Student: The target is the MmcQ protein from Gammaproteobacteria, with this sequence: MNTEQFFENIARQYGVSPDYPWKNTNACVFRHPNRKWFCVHMTVKNHQLGRAGDAEVDVVNVKARPETIGSLRSINGVLPAYHMNKEHWVSIVLQEIDTEILWQLVSDSHLLTA

The starting binder is a nanobody (VHH): ELQLVESGGGLVQAGGSLTVSCAASGSISSLLYMGWSRQAPGKERELVAEINSNGNLKYADTVKGRFTISRDNAKNTLYLQMNSLKPEDTAMYYCAALRRMTVDAGGFDYWGQGTQVTVSG

Co-folded model of the target and the binder:
């Protein structure tokens, strides 16, 4: 899934627009009305994720149950959380994740952060 | 430990203006968000206005066009300019901030004690 499709679908499903709280970056957050973050998007280079090369990929961070974090990381496109608590969050590579799994994980995060 | 102290509250006539200030005990330039929330008697606390580190602003629909949030990083101070005040703006006004992401990311970490704004008329 590309980033434009992700932003369009998250707006359609949850009625939210991205917020950009960090200076000099395109990283953004998607929030509940109570201001809690359920999803964080950023564009990063593969070497920042401990992967080979300088190609840019899009990462979506979502909250997950602590007891499921280990099994989630076995899914193709799911990595230890980048810039977030690794015990409660995972990073999802948009270009690599199965679309149905992506939306399930976003939905779970939205429920957990309500 | 960041401390936030509000000032400038008071009694004002409907249609009047008032500025409330929030002095921070440390640098505010690295904070992800700062904002104003208010709580009227018997009501839940509600967000009034918010500014992020990039200067992007958000306002509650009930105050858009009447209130302006701003900050002065050099003075470590947050402001709320309130114009065209209405009796329903009567509330305790709290300064709040988020320094960094937490497990429950997006909530404010720091709160002031509040300053009372009372609009008569």
């Amino acid at each position: 899934m590309n980033t434009e499709q992700f932003f369009e679908n998250i707006a359609r499903q949850y009625g939210v627009s991205p917020d950009y709280p960090w200076k000099n970056t395109n990283a953004c957050v998607f929030r509940h009305p109570n201001r809690k973050w359920f999803c964080v998007h950023m564009t990063v280079k593969n070497h920042q994720l401990g992967r080979a090369g300088d190609a840019e990929v899009d990462v979506v961070n979502v909250k997950a149950r602590p007891e499921t974090i280990g099994s989630l990381r076995s899914i193709n496109g799911v990595l230890p959380a980048y810039h977030m608590n690794k015990e409660h969050w995972v990073s999802i590579v948009l270009q690599e994740i199965d679309t149905e799994i992506l939306w399930q994980l976003v939905s779970d995060s939205h429920l957990l952060t309500a | 430990e960041l401390q936030l102290v509000e000032s400038g509250g008071g009694l004002v006539q409907a249609g009047g203006s008032l500025t409330v200030s929030c002095a921070a005990s440390g640098s505010i330039s690295s904070l992800l968000y700062m904002g104003w929330s208010r709580q009227a008697p018997g009501k839940e606390r509600e967000l009034v206005a918010e500014i992020n580190s990039n200067g992007n602003l958000k306002y509650a629909d009930t105050v858009k066009g009447r209130f302006t949030i701003s900050r002065d990083n050099a003075k470590n101070t947050l402001y709320l300019q309130m114009n065209s005040l209405k009796p329903e703006d009567t509330a305790m006004y709290y300064c709040a901030a988020l320094r960094r992401m937490t497990v429950d990311a997006g909530g404010f970490d720091y709160w002031g004690q509040g300053t009372q704004v009372t609009v008569s008329g």

Where do they meet?

Tutor: The site is mostly loops. The target offers aromatic and nonpolar surface at Pro21, Trp22, Trp37 and Met84, an acidic Asp19, and basic side chains at Lys23, Arg31, Arg35, Lys36 and Lys63. The nanobody reaches it with all three binding loops, CDR1 to CDR3, and a little framework. Numbering is sequential along each chain and follows no antibody scheme. All structures here are models, and the effects on binding are predicted from them, not measured.

Student: What does D104N do in CDR3?

Tutor: It is predicted to be damaging. The binder's Asp104 forms a salt bridge with target Lys63. Asparagine has nearly the same shape but no charge, so the charge probably matters, although the variant cannot be placed reliably on the target. The starting design remains the current lead.

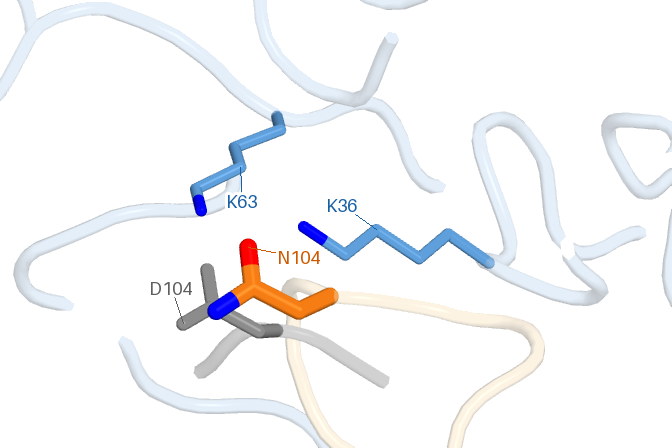
D104N is overlaid on the earlier pose near target Lys36 and Lys63, with the old side chain gray, the new one orange and target residues blue. Here and below, any dashes link polar atoms that lie close in one sampled model; only those that persist from model to model count as bonds in the text.

Student: How about Y33N+F108E, in CDR1 and CDR3?

Tutor: The pair is predicted to be damaging. The binder's Tyr33 hydrogen-bonds to target Asp19 and rests against Pro21, Arg31 and Trp37, while its Phe108 lies against target Arg35. Swapping both rings for smaller polar groups plausibly costs packing, but the new arrangement is uncertain and neither mutation can be blamed alone.

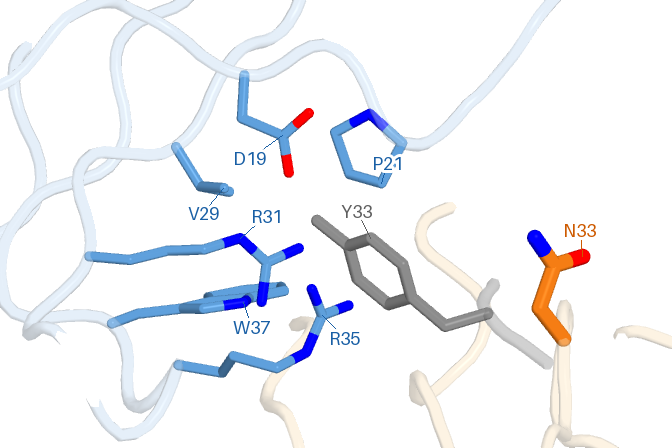
Y33N is shown with target Asp19, Pro21, Arg31 and Trp37.

Student: And S53W+K58Q, both in CDR2?

Tutor: This is also predicted to be damaging. The binder's Ser53 hydrogen-bonds to the backbone of target Pro21 and touches Lys23, whereas its Lys58 has no lasting contact. Tryptophan may be too bulky beside that loop, but there is no dependable pose, and the two effects cannot be separated.

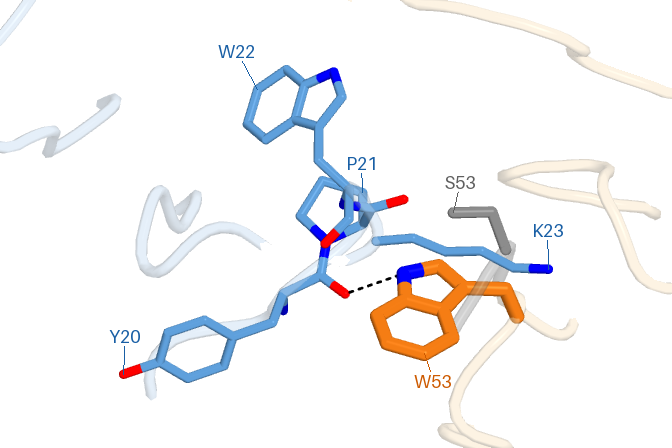
S53W is shown beside target Tyr20, Pro21, Trp22 and Lys23.

Student: What happens with Y33M alone?

Tutor: Methionine there is predicted to be damaging, and its contacts are unresolved. It is hydrophobic, but has neither tyrosine's flat ring nor a hydroxyl for target Asp19. That suggests this spot needs more than a greasy side chain.

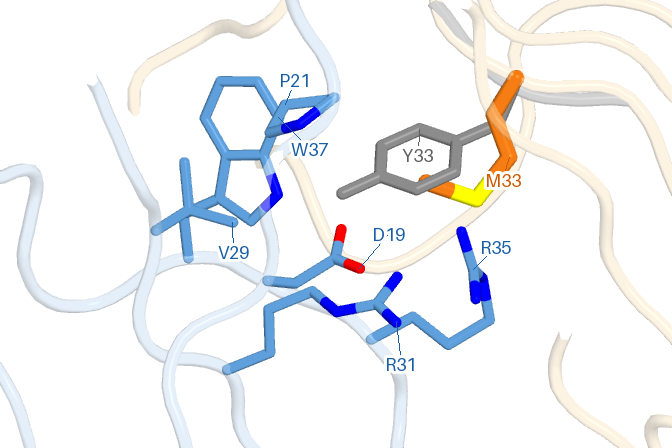
Y33M is overlaid on the earlier pose among target Asp19, Pro21, Arg31 and Trp37.

Student: What about L98E in CDR3?

Tutor: That mutation is predicted to be advantageous. The binder's Leu98 only grazes target Trp37, whereas Glu98 forms a salt bridge with target Arg35. The backbone of binder Gly106 also gains a hydrogen bond to that arginine. The benefit likely comes from replacing an underused hydrophobic group with a charge that complements the site. This variant becomes the current lead.

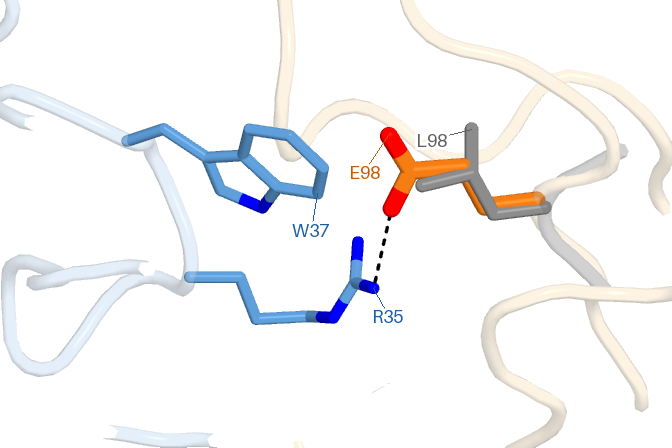
L98E is shown with target Arg35 and Trp37.

Student: How does G107T, in the same loop, compare with that?

Tutor: It is predicted to be advantageous and joins L98E in the current lead. The contacts don't explain why. Glycine and threonine both just brush target Arg35 and Lys36, and binder Asn54 even loses its packing against target Lys23. Threonine might restrict the loop's flexibility, but that is conjecture.

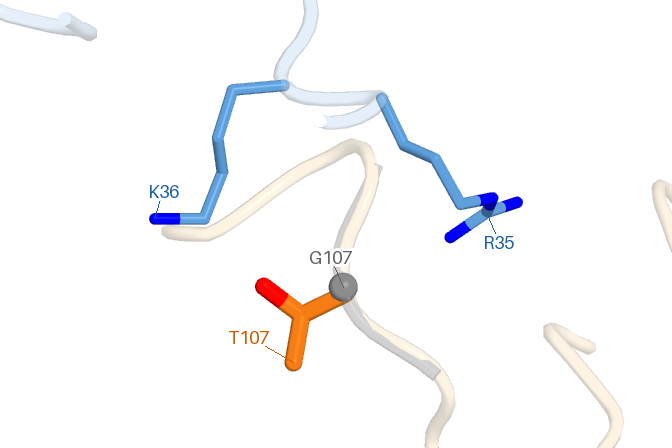
G107T is shown near target Arg35 and Lys36.

Student: What does S53Y do in CDR2?

Tutor: Tyrosine is predicted to be damaging here. It lies against target Pro21, Trp22 and Lys23, but gives up serine's hydrogen bond to the Pro21 backbone. A large ring may fit this loop poorly even while touching more of it.

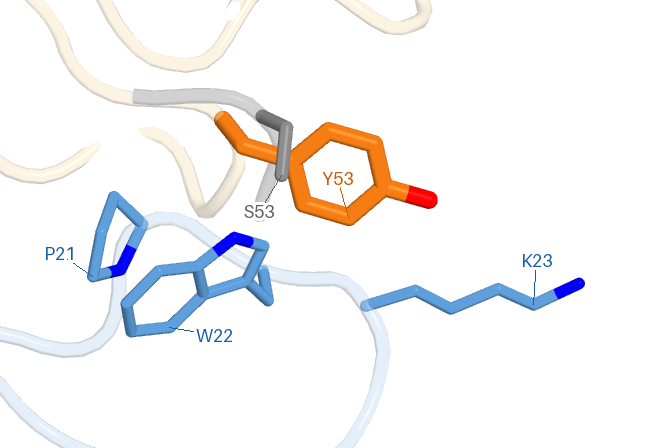
S53Y is shown beside target Pro21, Trp22 and Lys23.

Student: And S29E in CDR1?

Tutor: It is predicted to be tolerated, with no real change. Like serine, the glutamate hardly reaches target Lys23, so no salt bridge forms. Elsewhere, binder Asn54 and Thr107 pick up packing against target Lys23 and Lys36 respectively, without evident benefit. The current lead keeps Ser29.

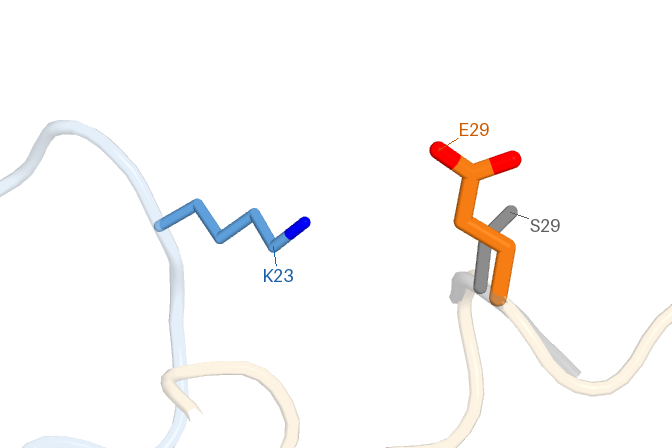
S29E is shown with target Lys23.

Student: What about K58N in CDR2?

Tutor: The prediction is neutral: the mutation is tolerated but not carried forward. The binder's Lys58 sits near the like charge of target Arg31, and asparagine removes that pairing while making only glancing contact. Perhaps the repulsion is weak to begin with, since a flexible lysine can turn away.

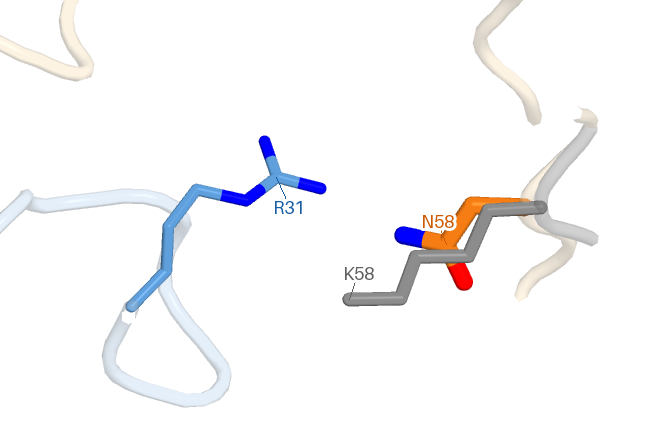
K58N is shown near target Arg31.

Student: How does M101P fare in CDR3?

Tutor: Proline is predicted to be advantageous and enters the current lead. The binder's Met101 lies against target Trp22, Trp37, His83 and Met84. Pro101 keeps all of these except His83, and binder Thr107 now settles against target Lys36. Proline's ring suits aromatic neighbours and constrains the backbone, so it may preserve the useful packing while steadying the loop.

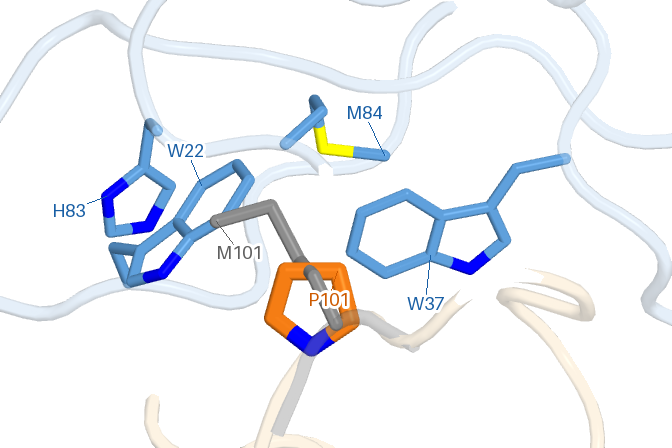
M101P is shown among target Trp22, Trp37, His83 and Met84.

Student: What does D104E do, further along that loop?

Tutor: It is predicted to be tolerated, leaving things about level. The longer glutamate keeps the salt bridge to target Lys63 and adds one to Lys36. Taken with D104N, this suggests that negative charge matters more here than length. Asp104 stays.

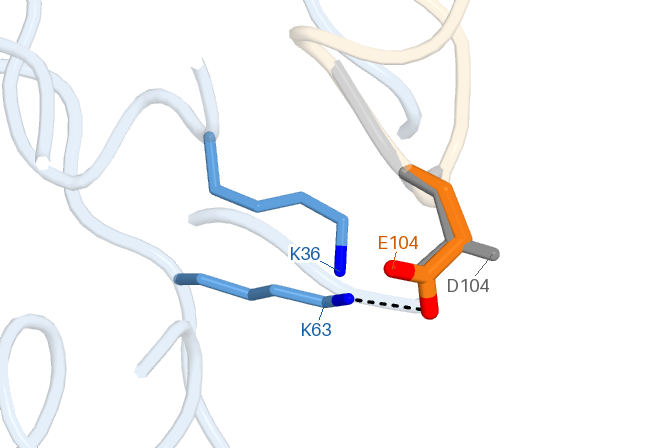
D104E is shown with target Lys36 and Lys63.

Student: And Y33K, back in CDR1?

Tutor: That is predicted to be severely damaging, and no reliable binding arrangement emerges. Lysine could in principle pair with target Asp19, but it removes the ring that lies against Pro21 and Trp37 and would bring positive charge near Arg31. Either could contribute.

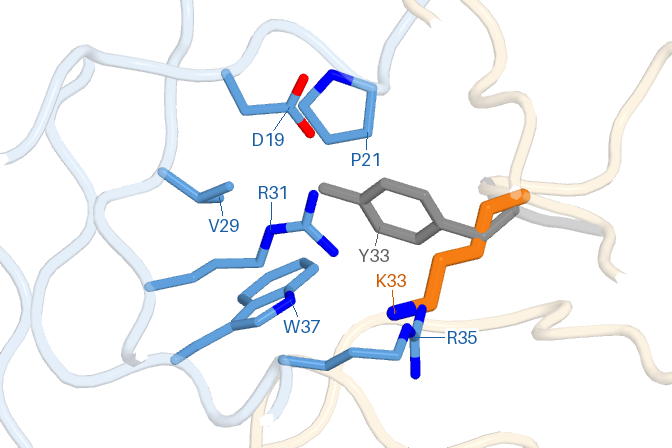
Y33K is overlaid on the earlier pose among target Asp19, Pro21, Arg31 and Trp37.

Student: What about V103L in CDR3?

Tutor: Leucine is predicted to be tolerated, with no net gain, so the current lead keeps valine. Both side chains rest against target Asn85 and His88, and both residues make a backbone hydrogen bond to Lys63. The variant loses a backbone hydrogen bond to target Trp89 and the salt bridge from binder Asp104 to target Lys63. That bridge alone, then, may not explain the preference for an acid at 104.

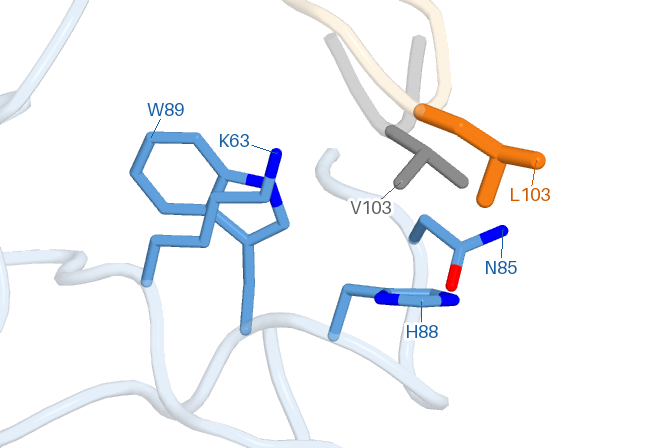
V103L is shown with target Lys63, Asn85, His88 and Trp89.

Student: How does Y33E do?

Tutor: It is predicted to be strongly damaging, with no trustworthy pose. Glutamate might suit target Arg31, but would also sit near the acidic Asp19. Since methionine and both charges fare poorly, the simplest inference is that this position needs tyrosine's combination of ring packing and hydrogen bonding.

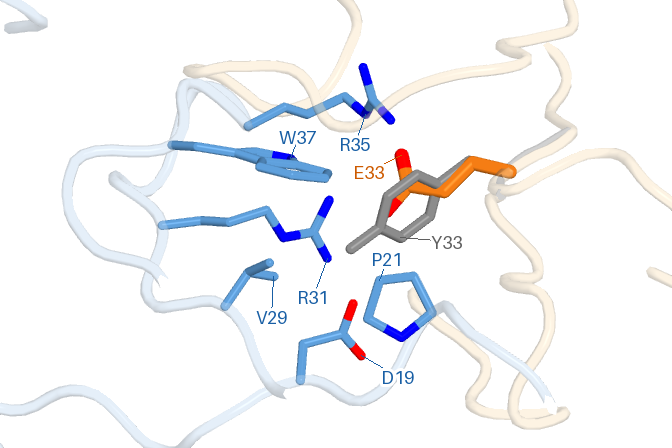
Y33E is overlaid on the earlier pose among target Asp19, Pro21, Arg31 and Trp37.

Student: And L32Y, next door?

Tutor: This mutation is predicted to be highly damaging. The binder's Leu32 nestles against target Pro21, Trp22 and Trp37. Tyrosine still meets both tryptophans and adds hydrogen bonds to target Trp22 and His83, but loses Pro21, while binder Glu50 stops packing against target Arg35. These changes don't readily explain so large an effect, though the bigger ring may disturb the surrounding fit.

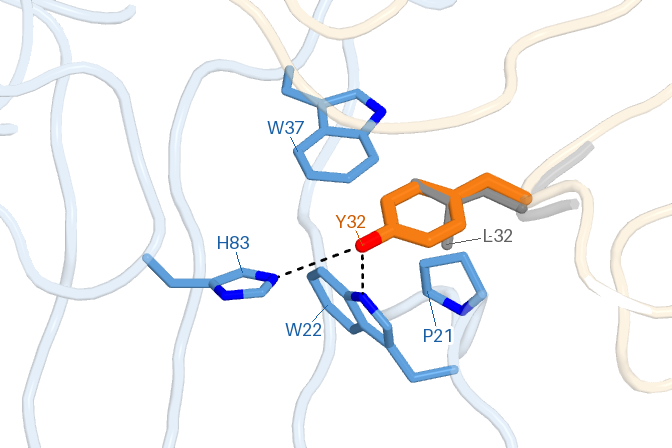
L32Y is shown among target Pro21, Trp22, Trp37 and His83.

Student: What happens with G106R in CDR3?

Tutor: Arginine is predicted to be very damaging. The binder's Gly106 hydrogen-bonds through its backbone to target Arg35. The variant's placement is uncertain, but a long, positive side chain would probably be both crowded and repelled beside target Arg35 and Lys36.

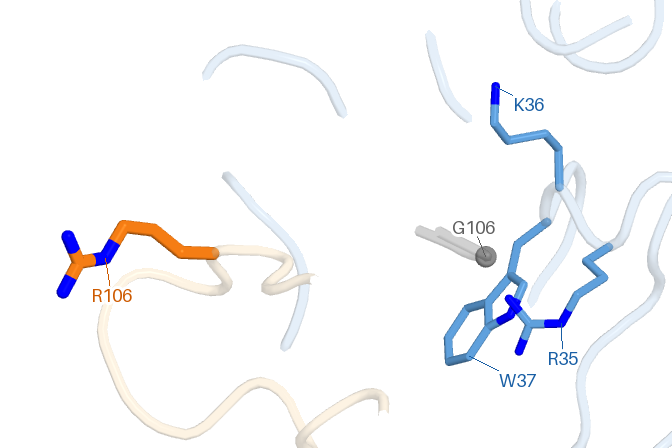
G106R is overlaid on the earlier pose near target Arg35, Lys36 and Trp37.

Student: What about E50P in CDR2?

Tutor: It is predicted to be severely damaging. The binder's Glu50 forms salt bridges with target Arg31 and Arg35, which proline cannot do. Proline may also distort the binder's backbone here, and without a settled pose those explanations cannot be told apart.

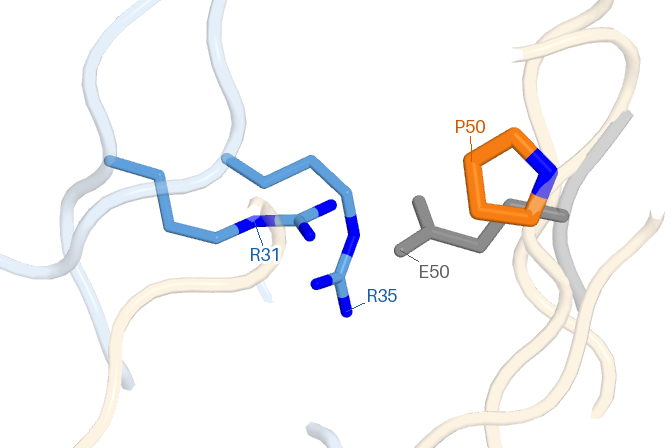
E50P is overlaid on the earlier pose beside target Arg31 and Arg35.

Student: And E50Y+A105Y, in CDR2 and CDR3?

Tutor: Together they are predicted to be strongly damaging. The acid facing the target's arginines is again removed. The binder's Ala105 lies against target Trp37, with their backbones hydrogen-bonded, so there may be little room for tyrosine. The new contacts are unclear, and either mutation or both could be responsible.

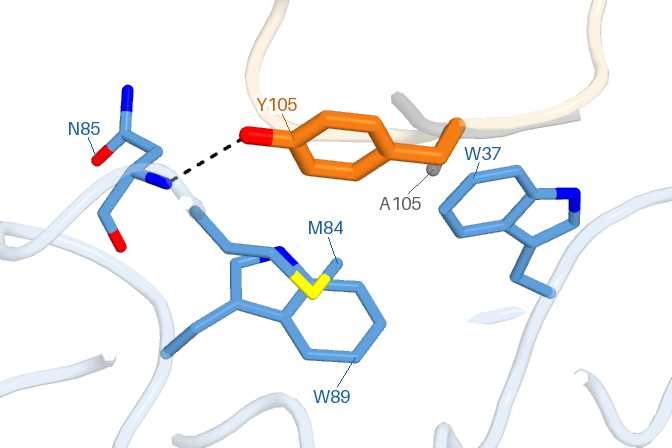
A105Y is shown with target Trp37, Met84, Asn85 and Trp89.

Student: What does S53G+A105G do in those same loops?

Tutor: The combination is predicted to be advantageous and becomes the current lead. The binder's Gly53 loses serine's hydrogen bond and only skims target Pro21 and Lys23. Its Gly105 gives up packing against target Trp37 but keeps the backbone hydrogen bond. Binder Tyr33 gains a hydrogen bond to Trp37 while losing its packing against target Asp19, and binder Val103 loses its contacts with target Lys63 and Asn85.

With mostly losses, the contacts offer no clear explanation. The glycines may let the loops settle more comfortably, but neither can be credited alone.

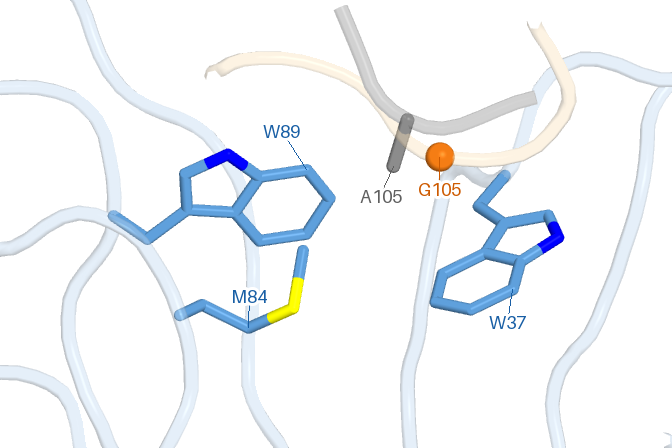
A105G is shown with target Trp37, Met84 and Trp89.

Student: Which design comes out best overall?

Tutor: The one carrying S53G+L98E+M101P+A105G+G107T. It is predicted to bind far better than the starting design, and its interface is modelled with confidence. Its sequence is: ELQLVESGGGLVQAGGSLTVSCAASGSISSLLYMGWSRQAPGKERELVAEINGNGNLKYADTVKGRFTISRDNAKNTLYLQMNSLKPEDTAMYYCAAERRPTVDGGTFDYWGQGTQVTVSG

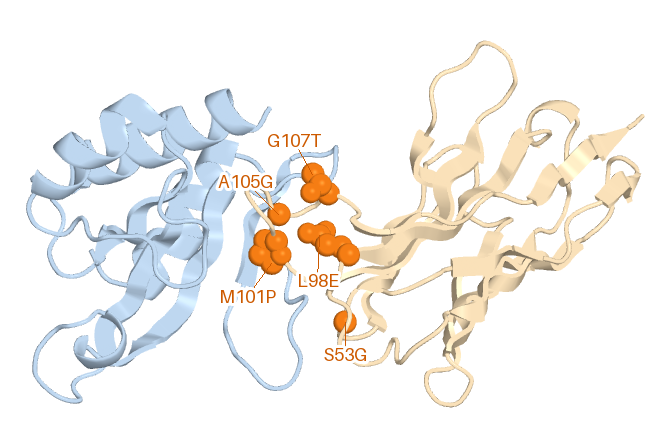
The final complex is shown with the target pale blue, the binder pale orange and the side chains that differ from the start as orange spheres.

Student: So what does this target want from a binder?

Tutor: The predictions favor acids that can reach its basic side chains: binder Glu50 against target Arg31 and Arg35, Glu98 against Arg35, and aspartate or glutamate at 104 near Lys36 and Lys63. Over the target's Pro21, Trp22 and Trp37, they favor binder Leu32 and Tyr33, with the tyrosine also hydrogen-bonding to target Asp19.

In CDR3, they favor proline at 101 against target Trp37 and Met84, valine or leucine at 103 against His88, and threonine over glycine at 107. Small residues suit 105 and 106, where the binder's backbone hydrogen-bonds to target Trp37 and Arg35, and also position 53 in CDR2.

They argue against replacing Tyr33, removing the charge at 50 or 104, putting a large aromatic at 32 or 53, and placing arginine at 106. Extra contacts alone do not reliably improve predicted binding, which seems to depend more on each side chain fitting the space and charge around it.